Engineer: The target is UPF0201 protein PH1010 from Pyrococcus horikoshii: MMTMFEEVEVEAYVYPTEDIRKVKKAMLNLIPGLQFEAFDKGEYVILVGRTKDKRALQRLYELFRGQQILDTARMMLEEGYFGEEIIIKVHKQVAYVGKVNFNEDSPLGPITITIRTKEPQKLMKWLAPRTKDGVPIE

The starting minibinder is: SIDQEDLNKLVSFFDSIELSIHKMTEEEAKAKTKEFVLKYVKEKDHDALIELGYEIAGWFKPDN

Folding the sequences together gives this model.
Amino acid sequence: MMTMFEEVEVEAYVYPTEDIRKVKKAMLNLIPGLQFEAFDKGEYVILVGRTKDKRALQRLYELFRGQQILDTARMMLEEGYFGEEIIIKVHKQVAYVGKVNFNEDSPLGPITITIRTKEPQKLMKWLAPRTKDGVPIE
Amino acid sequence: SIDQEDLNKLVSFFDSIELSIHKMTEEEAKAKTKEFVLKYVKEKDHDALIELGYEIAGWFKPDN
């Protein structure tokens, strides 16, 4: 099996009005198998999860198709592609209920997903292919 | 499946009250969520978005 990425890192800020256990669940709903570190900054906690599991992107693969958001997801991946990383941001509370939404207007901040990859074009084509009439064409 | 336009409406609703919702009881937050969904979301998505909104309201309440 060819590995299209080396590592997935997931980060979120946790504010005093939020429950860190629920933030972890939201992150795990998108990227399973994360190993977490927490950095207490006083006014908020920075929660970071990492995994090198080859299957780490499979849940996003399923969500992008099930929610029929492949074209939007592809646009976000391409906009977040720089160097050997692809960075996308998703809504925290929507992730908690097991869905993806790319709205970044939340005052409590997003979940940030960083994918480190040496083959970004192959990864984007696999994860979120371009479509015609809702059907993948690549 | 839920229309993304309707999901975006629910997201915008919660984003607009995100800084104050912790001051409500869970029952108050659910009632406001239901009121919003019934008024602004397409009928086909009412049941699904009420359910999701109730779960999102729980984000702001610590588990015991």

All structures and outcomes here are computed predictions, untested by experiment. Does W59F hurt the binder's predicted binding?

Analyst: No, it is essentially unchanged. W59, in the binder's third helix, nestles among target E18, K22, V23, A26, K92, Q93 and Y96. Phenylalanine loses the hydrogen bond to target E18 and the reach to A26 but keeps the rest, so a smaller aromatic ring seems sufficient. The starting design remains the current lead.

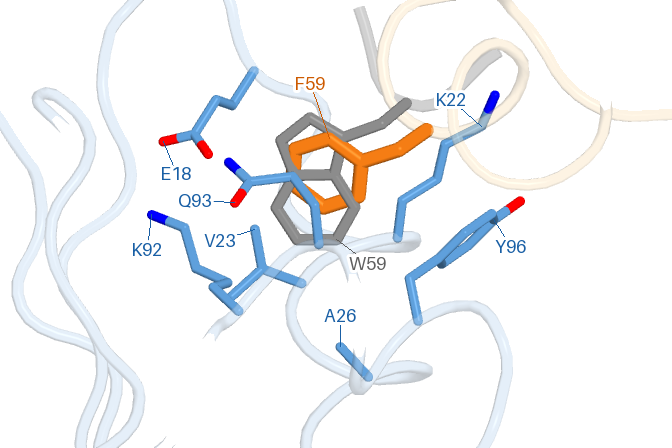
W59F, with the old side chain gray, the new one orange, and target residues including E18, K22 and Y96 blue. These views use one predicted model apiece and draw its polar contacts as dashes; only those that persist from model to model count as bonds in the text.

Engineer: Should I expect D63K to leave binding intact, or change it?

Analyst: Expect it to stay intact. Binder loop residue D63 forms a salt bridge with target K22 and a backbone hydrogen bond to R21, but sits near the like-charged target D19. Lysine gives up attraction and repulsion alike, which may balance out. The mutation is not kept.

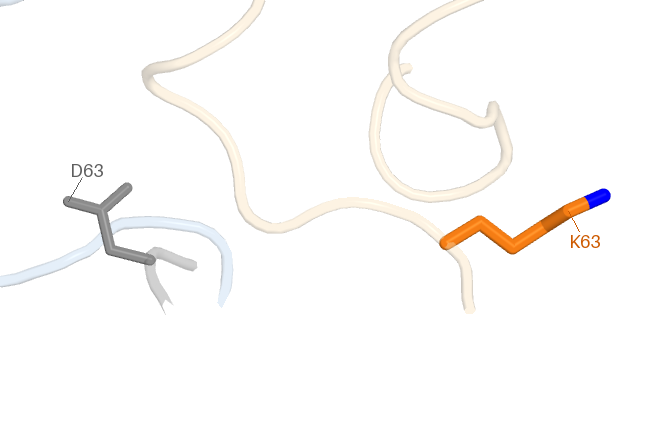
D63K, with the old binder overlaid on the new pose and no target residue near enough to draw.

Engineer: How's binding affected by I56Y?

Analyst: Very negatively, in the prediction, so it is dropped. I56 in the binder's third helix rests against target Q93 and V97. Tyrosine keeps both and adds target V94, so the contacts alone don't explain the loss. Its bulk may fit poorly here.

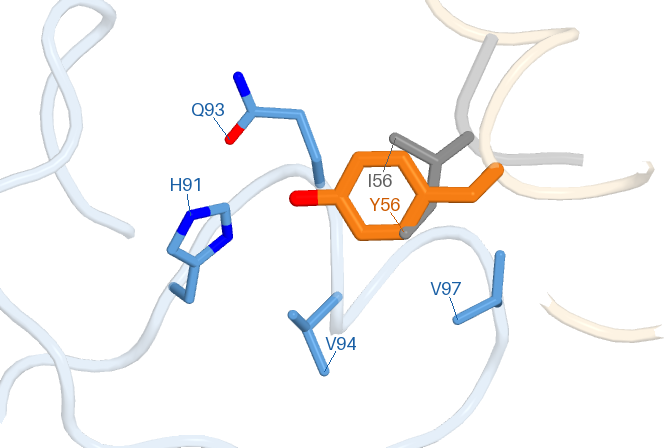
I56Y beside target H91, Q93, V94 and V97.

Engineer: Does the Q4Y candidate retain, exceed or fall short of the current lead's binding?

Analyst: It is predicted to retain it. Q4 in the binder's first helix touches target I69. Tyrosine keeps that contact and adds hydrogen bonds to target N101 and the F102 backbone, without evident benefit. The current lead stays.

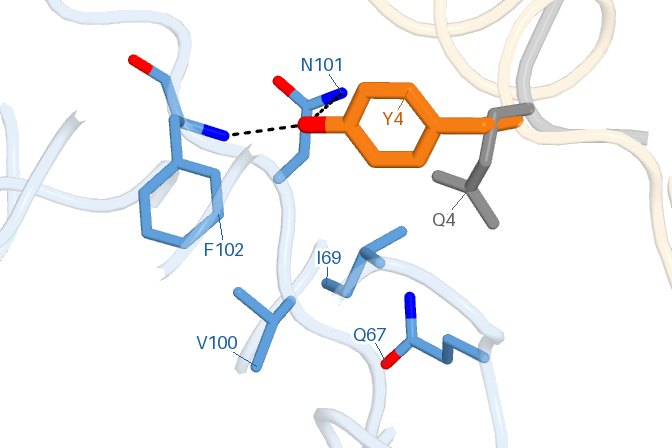
Q4Y with target residues including I69, N101 and F102.

Engineer: Does D3E hurt binding?

Analyst: No, it helps predicted binding, and this candidate becomes the current lead. Neither acid holds a lasting target contact from this loop position. Elsewhere, binder K61 shifts from target K22 to T17 and E18, and the binder's E18 no longer sits near the target's like-charged E18. Any benefit appears indirect.

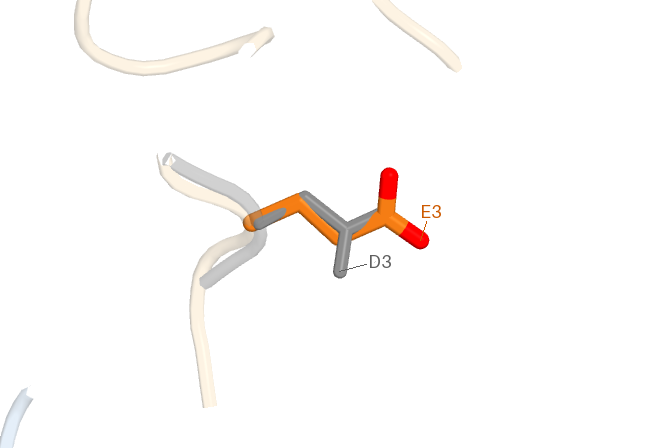
D3E, with no target residue close enough to show.

Engineer: Should I expect K61F to change binding?

Analyst: No, modelled binding stays about level. Binder loop residue K61 lies against target T17 and E18, with a backbone-to-backbone hydrogen bond to T17. Phenylalanine trades these for a backbone bond to target K22, suggesting either arrangement serves. Lysine stays.

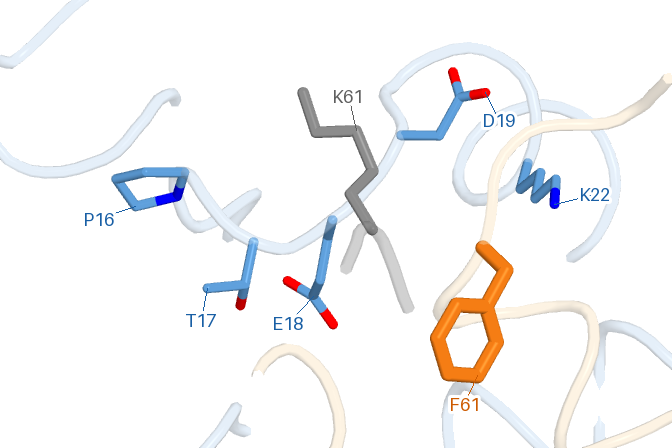
K61F near target T17, E18 and K22.

Engineer: How's binding affected by L19S?

Analyst: Negatively, by the prediction. Binder loop residue L19 covers target P107 and L108, while serine makes no lasting contact. Neighbouring binder E18 also loses its hydrogen bonds to that target loop. A small polar group probably cannot cover this nonpolar patch, and leucine stays.

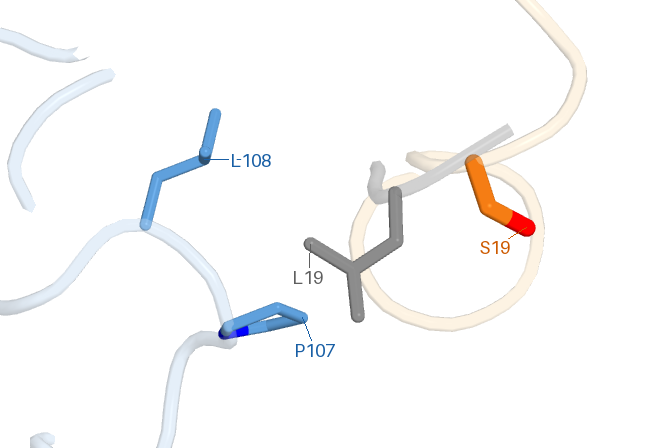
L19S opposite target P107 and L108.

Engineer: Does the T33I candidate match, exceed or fall short of the current lead?

Analyst: It falls far short in predicted binding and is discarded. Neither residue engages the target from this site in the binder's second helix. Binder K61 shifts back from target T17 and E18 to K22, but a similar shift is harmless in K61F, so the contacts leave this loss unexplained.

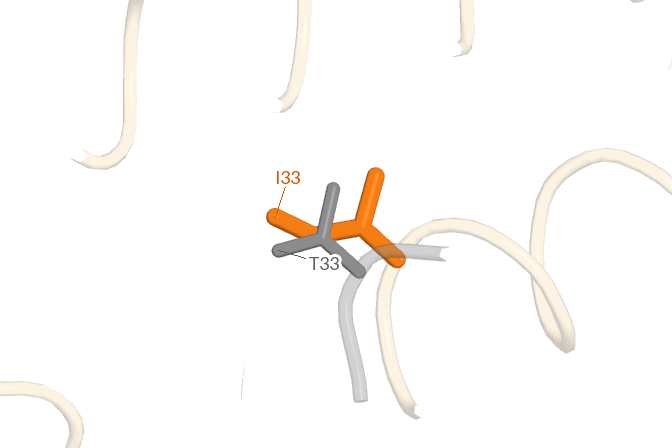
T33I, with no target residue within drawing range.

Engineer: Do D15N, E18A and W59F together hurt binding?

Analyst: No, they help slightly in the prediction, and all three enter the current lead. In the binder's first helix, N15 keeps aspartate's hydrogen bonds to target H91 and N103. In the following loop, A18 gives up hydrogen bonds to target S106 and the L108 backbone but still touches P107 and L108. Binder F59 keeps most of tryptophan's contacts. Shedding negative charge may help, but this candidate cannot credit any one mutation.

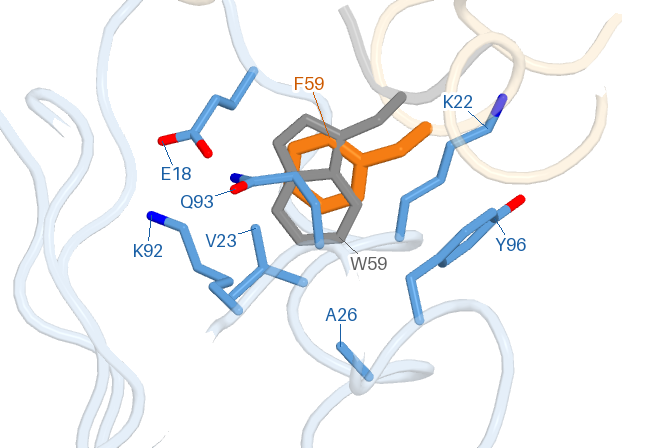
W59F among target residues including E18, K22, Q93 and Y96.

Engineer: Should I expect H22S, L52M and I56Y to leave binding intact, or change it?

Analyst: Expect a large change for the worse, so none is kept. Binder loop residue 22 still touches target T17. In the third helix, M52 keeps target V97 but loses K99, and Y56 swaps target V97 for Q93. I56Y is the likely culprit given its earlier result alone, though the others may contribute.

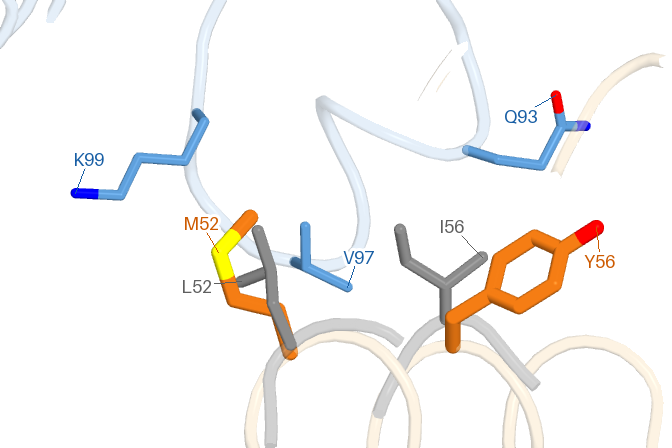
L52M and I56Y with target Q93, V97 and K99.

Engineer: How's binding affected by A18F?

Analyst: Predicted binding drops sharply, and alanine stays. Both side chains meet target P107 and L108, but with phenylalanine, binder N15 loses its hold on target N103 and S106. Since alanine and flexible glutamate are both accommodated, a rigid, bulky ring may disturb the fit against this target loop.

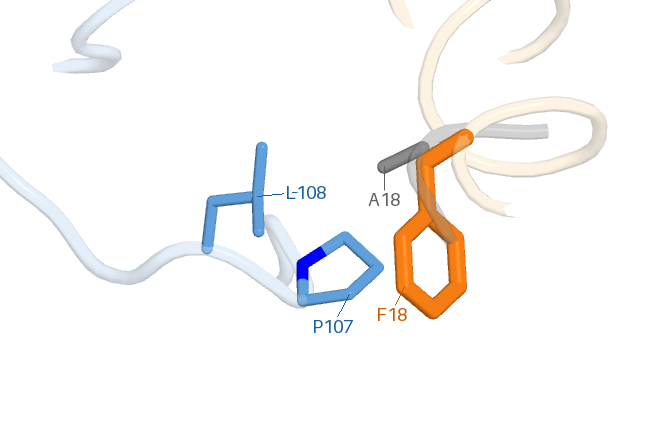
A18F next to target P107 and L108.

Engineer: Does a candidate with N15D, H22R and K61M retain, exceed or fall short of the current lead's binding?

Analyst: It retains it, as modelled. Binder D15 keeps the hydrogen bond to target H91 and exchanges N103 for S106 as its other partner. In the binder's loops, R22 still touches target T17, and M61 keeps the backbone bond to target K22, which needs no particular side chain. Individual effects could cancel, and none of these is carried forward.

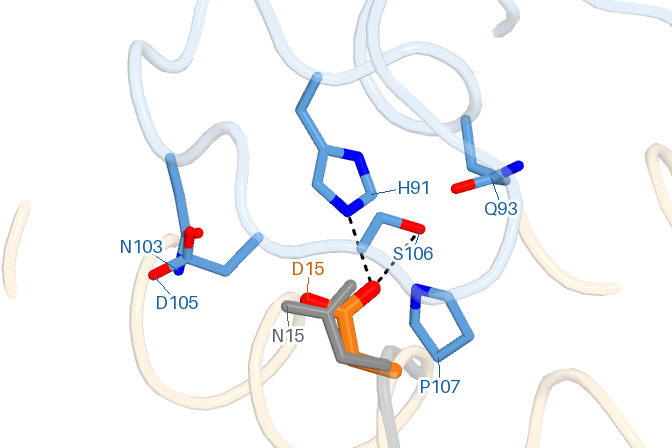
N15D with target residues including H91, N103 and S106.

Engineer: Does L7F hurt binding?

Analyst: No, it improves predicted binding and joins the current lead. L7 in the binder's first helix only grazes target Q67, V100 and N101. Phenylalanine settles against target V94, K99 and N101, so the larger ring plausibly fills space that leucine leaves open.

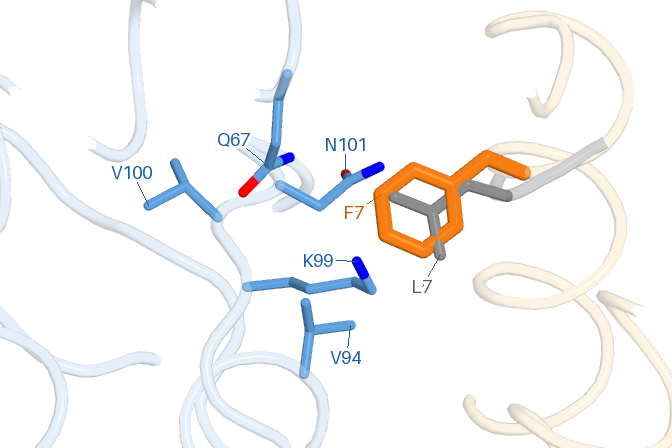
L7F amid target residues including V94, K99 and N101.

Engineer: Should I expect Q4E to leave binding intact?

Analyst: Yes, computed binding is about the same. Glutamine and glutamate both just brush target I69 and N101, so the added charge seems to matter little at this edge of the binder's first helix. Glutamine stays.

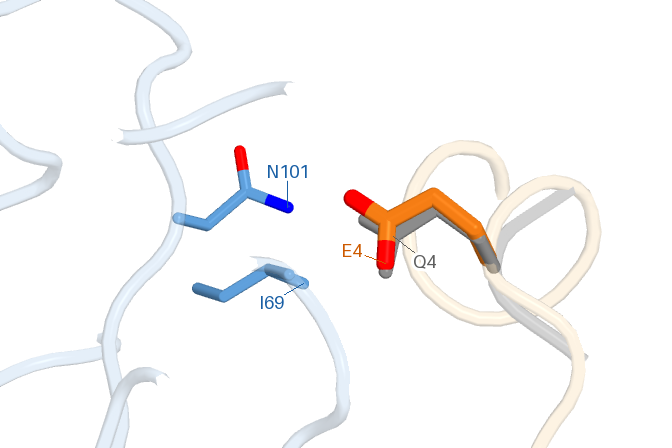
Q4E near target I69 and N101.

Engineer: How's binding affected by N15D alone?

Analyst: Negatively, in the prediction, so asparagine stays. Aspartate keeps the hydrogen bonds to target H91 and N103 and adds one to S106, so the contacts don't explain the decline. A charge near target D105 may carry a cost. If so, the earlier candidate with H22R and K61M, which lacks F7, masks or avoids it.

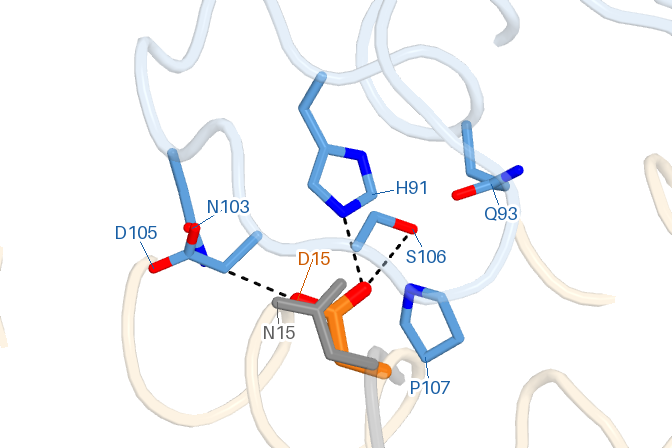
N15D beside target H91, N103, D105 and S106.

Engineer: Does a candidate with V11N, F59S and F60H match, exceed or fall short of the current lead?

Analyst: It falls far short in predicted binding and is set aside. In the current lead, first-helix V11 meets target H91, N101 and N103, F59 fills the site around target V23 and Y96, and F60 touches target Q93 and L108. The candidate cannot be placed reliably on the target, so its contacts are unknown. Losing nonpolar surface is a plausible cause, but no single mutation can be blamed.

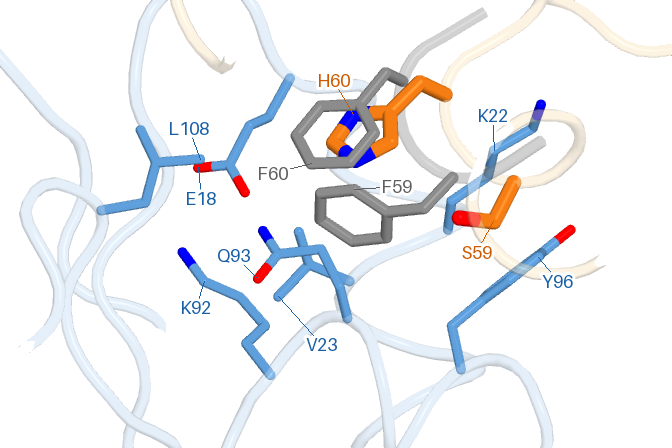
F59S and F60H with target residues including V23, Q93, Y96 and L108.

Engineer: Which design is best overall?

Analyst: The one carrying D3E, L7F, D15N, E18A and W59F, which has a confidently modelled interface and far better predicted binding than the start: SIEQEDFNKLVSFFNSIALSIHKMTEEEAKAKTKEFVLKYVKEKDHDALIELGYEIAGFFKPDN

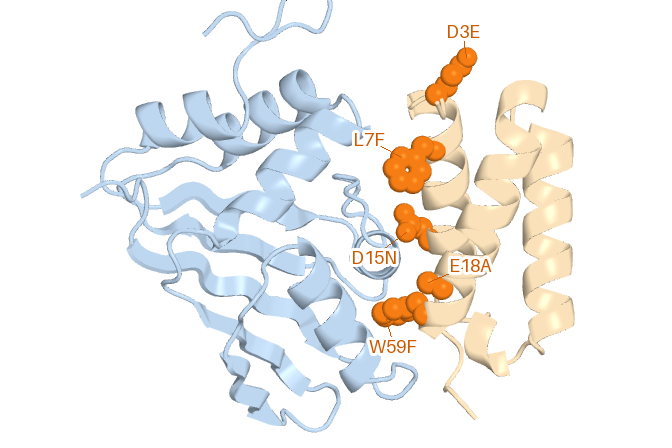
The final complex, with the target pale blue, the binder pale orange and the changed side chains as orange spheres.

Engineer: What does this target want from a binder?

Analyst: The predictions favor two helices with largely nonpolar contacts. On the binder's first helix, that means phenylalanine at 7 against target V94, K99 and N101, valine at 11, and neutral hydrogen bonders at 8 and 15 for target N101, H91 and N103. Target P107 and L108 suit a compact residue at binder 18 and leucine at 19. On the third helix, aliphatic residues at 52 and 56 cover target V97, while phenylalanine or tryptophan at 59 and phenylalanine at 60 meet target Q93 and its surroundings.

The predictions tolerate the substitutions tried at binder 4, 61 and 63. They disfavor bulky rings at 18 and 56, serine at 19, isoleucine at 33, aspartate at 15 in the final design, and making 11, 59 and 60 polar together.